How does a small helical protein hold on to a surface that mixes aromatic rings, exposed backbone and charges of both signs? That is the problem posed by this site on a ricin B lectin domain-containing protein from Streptomyces. Every structure and verdict here comes from computation, and none has been checked at the bench.

Target: MTFTGRTAAVTAAAGALMLLTPSISHADSTSFVNWGSRKCLEIENSSSRNGARAQQWDCNGQDGAAWEWEWVGPGRQYWIRNAHNGKCLEVADSRRDNGAPVQLWDCSKTARGQLWLKPPAGSWEITNYGSGKALEVENSSTRNGARVQQWTWTGADGQKWY

Starting binder, 94 residues: MLKKLTKQQLIDLVKSMKGELSDKAIKFTVQMVEENKKESFTLSEIGDIKSLAYDAFIKDLKENGEEITEEVEEDFIEQLRLITKAAKKAIRAQ

The binder meets the target with its N-terminal loop and helices 3 and 4. Each mutant is compared with the parent, the best design so far, and a substitution is carried forward only where stated.

## L2K

Binder L2, in the N-terminal loop, rests against target D28 and S29. What happens when L2K puts a positive charge near that aspartate?

Result: The substitution is expected to hurt. The mutant has no reliable docked position, so a possible charge pair seems a poor trade for leucine's packing.

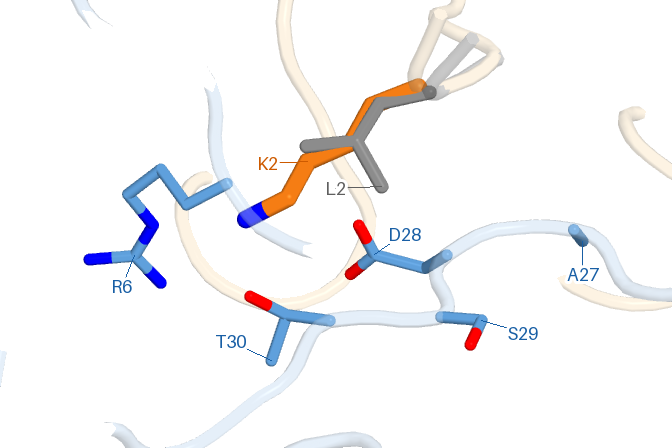
L2K overlaid on the parent's pose near target A27, D28 and S29, with the old side chain gray, the new one orange and target residues blue. Here and below, any dashes link polar atoms that lie close in one sampled model; the text counts only contacts that most of the models share.

## I77F

In helix 4, binder I77 packs against target W71 and P74. How does the aromatic ring of I77F suit these neighbors?

Result: Binding is predicted to be severely impaired. No dependable pose emerges, perhaps because the rigid ring cannot fit the space isoleucine fills.

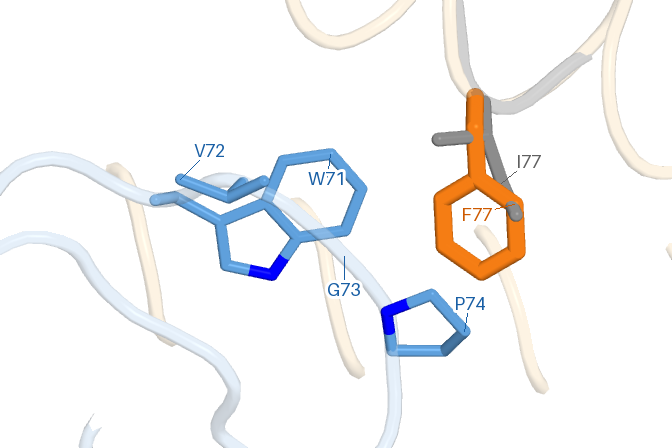
I77F overlaid on the parent's pose beside target W71 and P74.

## D48E

Binder D48, in helix 3, hydrogen-bonds to target Y78 and forms a salt bridge with target K118. D48E keeps the charge and adds a methylene. Does length matter?

Result: The change is predicted to be deleterious, and the docking becomes uncertain. A longer arm may carry the carboxylate past the spot that serves both partners.

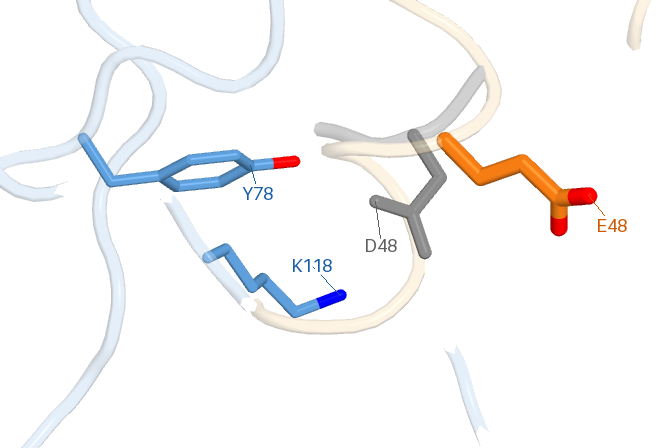
D48E overlaid on the parent's pose near target Y78 and K118.

## R81S

Binder R81, in helix 4, packs on target W71 and K109 and hydrogen-bonds to the backbone of target V72. R81S removes a positive charge beside K109 but shortens the side chain. Which counts for more?

Result: R81S is expected to hurt. The mutant cannot be placed with confidence, suggesting that arginine's reach and packing outweigh any repulsion.

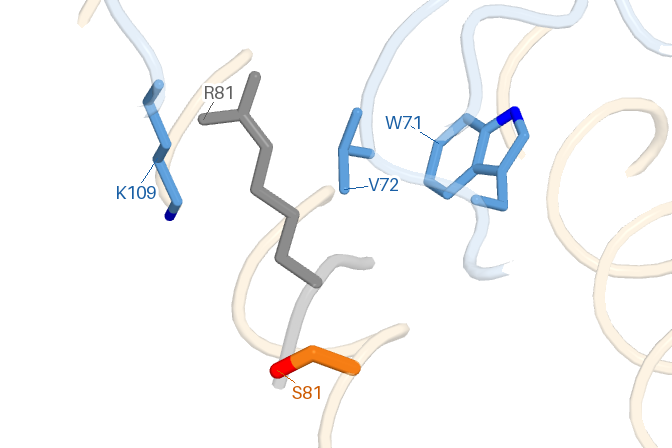
R81S with target W71, V72 and K109.

## I77L

I77L replaces the binder isoleucine lying on target W71 and P74 with its isomer. Are the two interchangeable here?

Result: The swap is predicted to impair binding greatly, leaving no trustworthy pose. Taken with the phenylalanine mutant, this suggests that isoleucine's particular shape matters as well as its hydrophobicity.

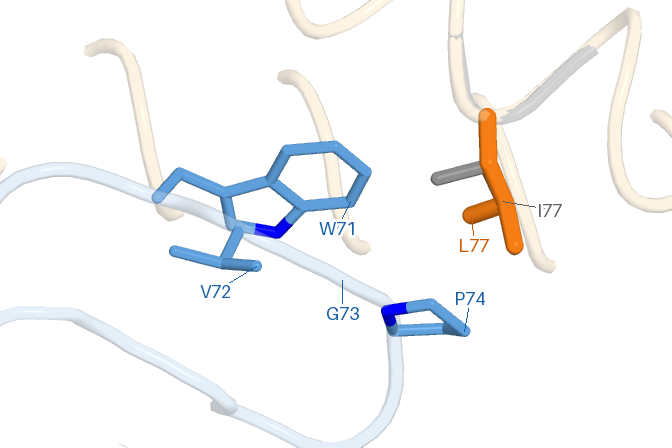
I77L overlaid on the parent's pose beside target W71 and P74.

## I91L

Binder I91, late in helix 4, packs against target A27. What does the same isomer swap, I91L, do here?

Result: It is expected to help, and this mutant becomes the parent. L91 only grazes target D28, so the contacts do not explain the gain. Leucine's greater preference for helices may contribute.

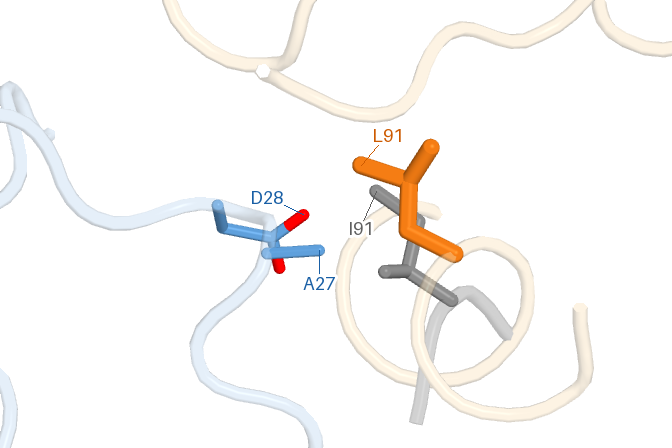
I91L near target A27 and D28.

## S44D

Binder S44, in helix 3, packs on target W69 and K118 and makes a backbone hydrogen bond with target Y78. How does S44D fare with that lysine nearby?

Result: The prediction is strongly deleterious, with no settled binding mode. The space may be too tight for a carboxylate and the water it holds.

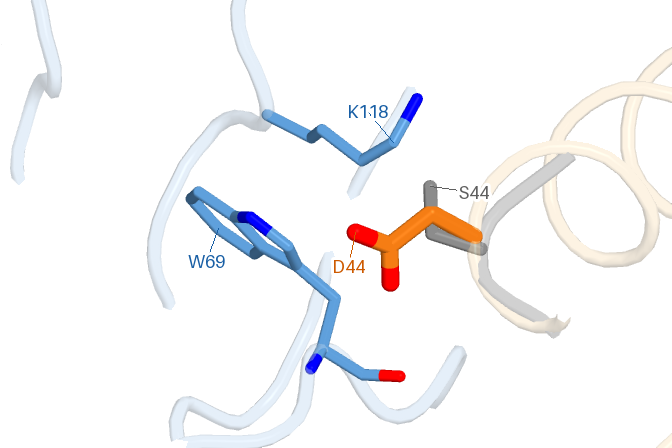
S44D overlaid on the parent's pose near target W69 and K118.

## S51D

Binder S51, also in helix 3, hydrogen-bonds to target W71. What follows when S51D turns its hydroxyl into a carboxylate?

Result: S51D is predicted to improve binding and joins the parent. D51 keeps the W71 bond, packs on target P74 and R76, and hydrogen-bonds to the backbone of target G75 and R76. Binder S44 also trades packing on target K118 for hydrogen bonds. The likely advantage is that a carboxylate can accept bonds from several donors at once.

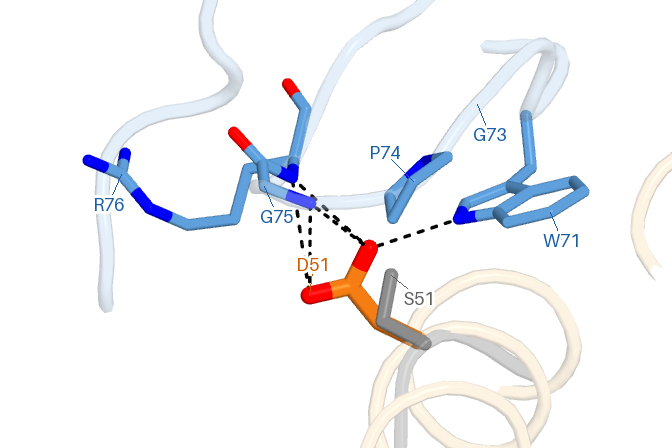
S51D with target W71, P74, G75 and R76.

## L2K in the current parent

Binder L2 now makes only glancing contact with target A27. How does L2K behave in this setting?

Result: It is expected to hurt badly, and the pose is again unreliable. So slight a contact hardly explains this, though leucine might help position the binder's own N-terminus.

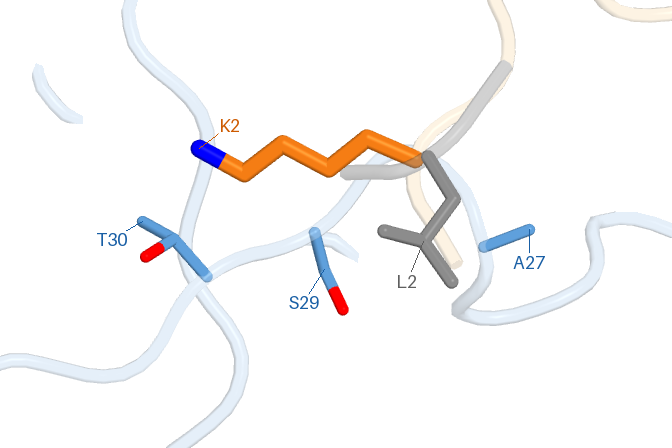
L2K overlaid on the parent's pose near target A27, S29 and T30.

## S44Y

Binder S44 now touches target W69 and hydrogen-bonds with target Y78 and K118. What does the large ring of S44Y do among them?

Result: The mutant is predicted to impair binding. Y44 packs on K118, keeps a backbone bond with it and bonds to the backbone of target P119. However, binder D48 loses its hydrogen bonds to Y78, and binder T84 leaves target E70. The ring probably nudges the binder out of place.

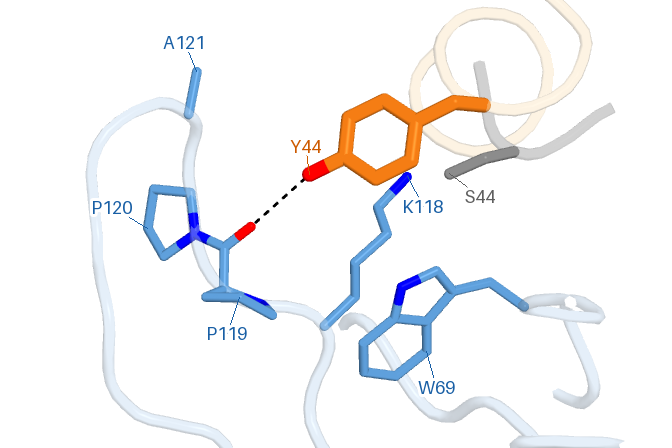
S44Y with target W69, K118 and P119.

## E73K

Binder E73, in helix 4, has no lasting contact with the target. What does reversing its charge with E73K do?

Result: A large deleterious effect is predicted. K73 has no lasting contact either, yet binder D51 loses its hold on target P74 and G75, and binder S44 shifts its backbone bond from target Y78 to D28. The cause is unclear, but could be altered charge balance within the binder.

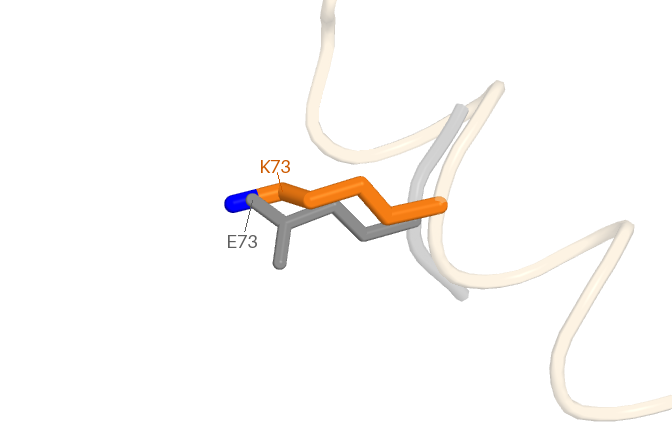
E73K, with no target residue near enough to be drawn.

## E78G

Binder E78, in helix 4, forms a salt bridge with target K109. What happens when E78G removes the side chain?

Result: E78G is expected to hurt considerably, and no convincing complex forms in the model. Glycine both removes the bridge and tends to loosen helices, and this mutant alone cannot separate the two.

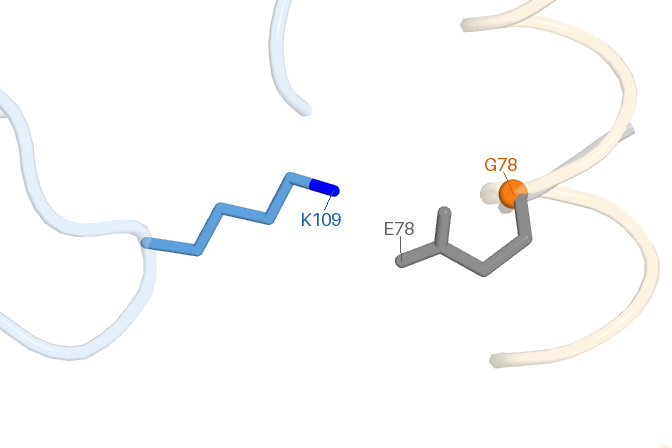
E78G overlaid on the parent's pose near target K109.

## K50M

Binder K50, in helix 3, lies against target W71. K50M offers a similarly long, uncharged side chain. How is it received?

Result: The substitution is predicted to be highly beneficial and is carried forward. M50 packs on the same tryptophan, so no new contact accounts for the gain. Methionine plausibly covers the ring without the cost of partly burying a charge.

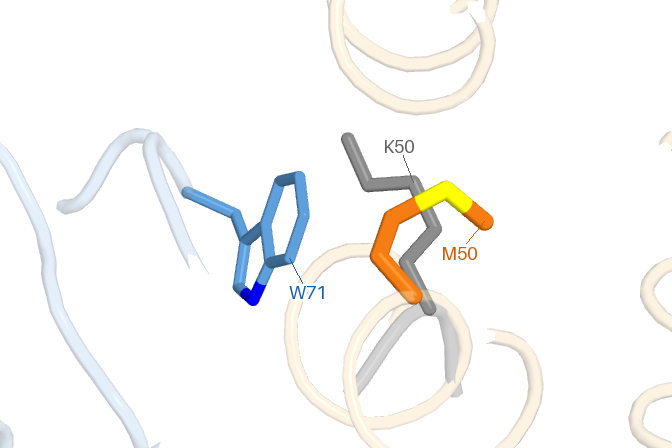
K50M beside target W71.

## E78M

Binder E78 still pairs with target K109. What does E78M, uncharged but comfortable in a helix, make of this position?

Result: It is predicted to be neutral, so the parent stands. M78 has no persistent target contact, binder R81 stops packing on K109, and binder K3 stops packing on target A27. The bridge therefore looks dispensable, and glycine's penalty more likely came from weakening the helix.

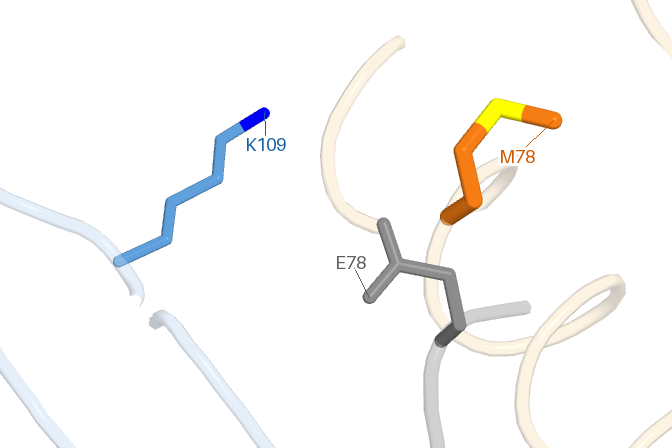
E78M near target K109.

## L80M

Binder L80, in helix 4, also packs on target W71. Does the more flexible side chain of L80M make a difference?

Result: Predicted binding is essentially unchanged, and the parent keeps leucine. M80 touches the same ring, suggesting that either nonpolar side chain can do the job.

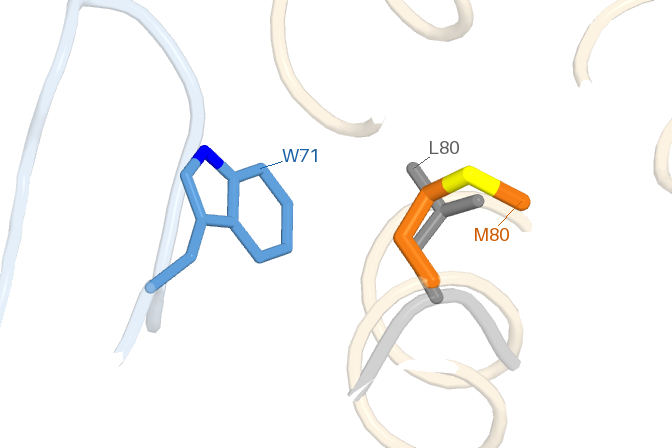
L80M beside target W71.

## S44W

Binder S44 holds its hydrogen bonds with target Y78 and K118. How does S44W, with a broad indole, compare?

Result: It is predicted to impair binding sharply. W44 packs on target W69, K118 and P119 and keeps a backbone bond with K118, but binder D48 loses its bonds to Y78, as it did with tyrosine. All three replacements are bigger than serine, which points to limited room.

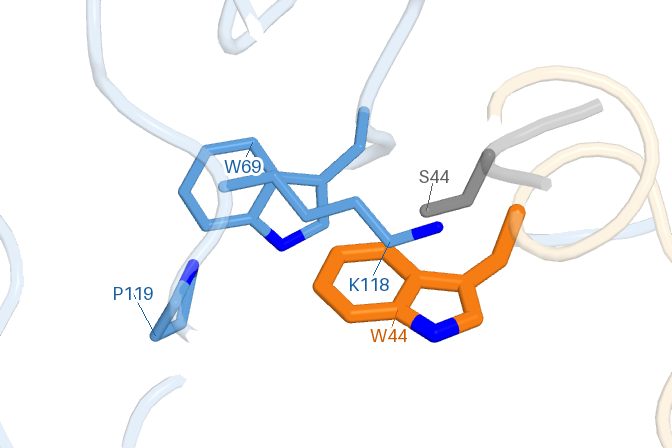
S44W with target W69, K118 and P119.

## D51I

Binder D51 packs on target W71 and R76 and hydrogen-bonds to W71 and the G75 and R76 backbone. What if D51I makes this position nonpolar?

Result: The mutant is expected to hurt a great deal. I51 packs on target W71, R76 and Y78 but makes none of those hydrogen bonds. Binder S44 also loses its bond with Y78, and binder R81 its packing on W71. Isoleucine probably covers polar groups without satisfying them.

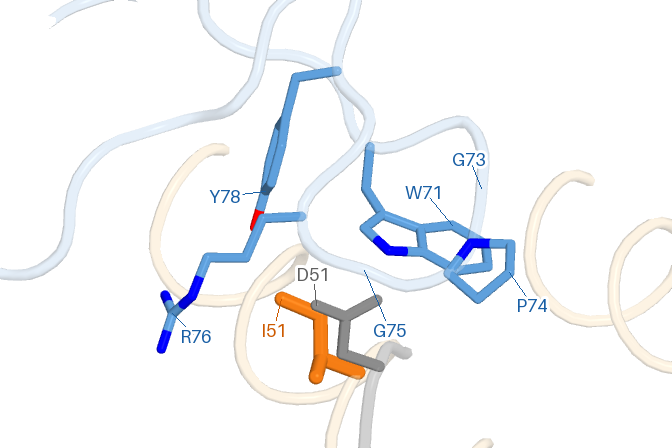
D51I with target W71, G75, R76 and Y78.

## G47A

Binder G47, in helix 3, makes a backbone hydrogen bond with target Y78. G47A adds a methyl group, which usually steadies a helix. What does it do here?

Result: The methyl is predicted to be very deleterious. A47 packs on target W71 and Y78, but the backbone bond disappears, along with contacts from binder L2 and K3 to target D28 and A27. Glycine apparently allows a close approach that alanine blocks.

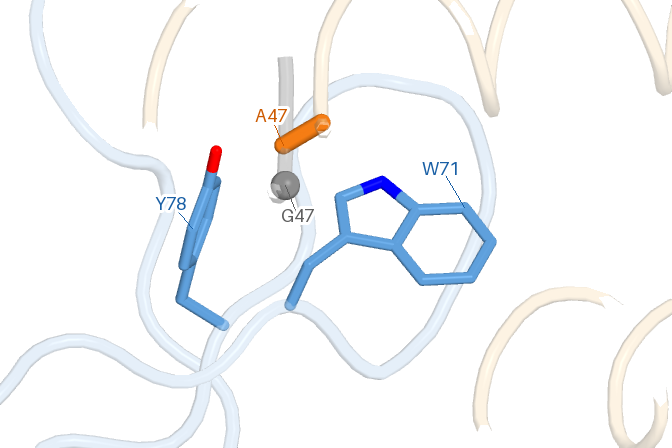
G47A with target W71 and Y78.

## What the target wants

The best design carries K50M, S51D and I91L, and its modelled interface is confident and far better than the starting one.

Final binder: MLKKLTKQQLIDLVKSMKGELSDKAIKFTVQMVEENKKESFTLSEIGDIMDLAYDAFIKDLKENGEEITEEVEEDFIEQLRLITKAAKKALRAQ

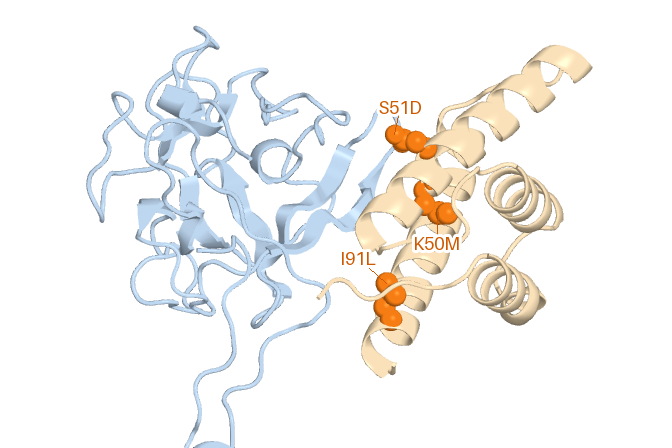
The final complex, with the target pale blue, the binder pale orange and the side chains changed from the start as orange spheres.

The predictions favor nonpolar cover for target W71: methionine at binder position 50, isoleucine at 77, and leucine or methionine at 80, with arginine at 81 reaching on to the target V72 backbone. Beside this patch they favor short acids, with binder D51 bonding to target W71 and the G75 and R76 backbone, and binder D48 engaging target Y78, R76 and K118. Binder S44 and G47 are best left small.

At the margins, leucine is favored at binder positions 2 and 91, and glutamate or methionine serves at 78. Binder K88 and R92 form modelled salt bridges with target E68, though neither was varied. The predictions argue against bulk at binder positions 44 and 47, a longer acid at 48, a nonpolar residue at 51, reshaping 77, glycine at 78, shortening 81, and lysine at 2 or 73.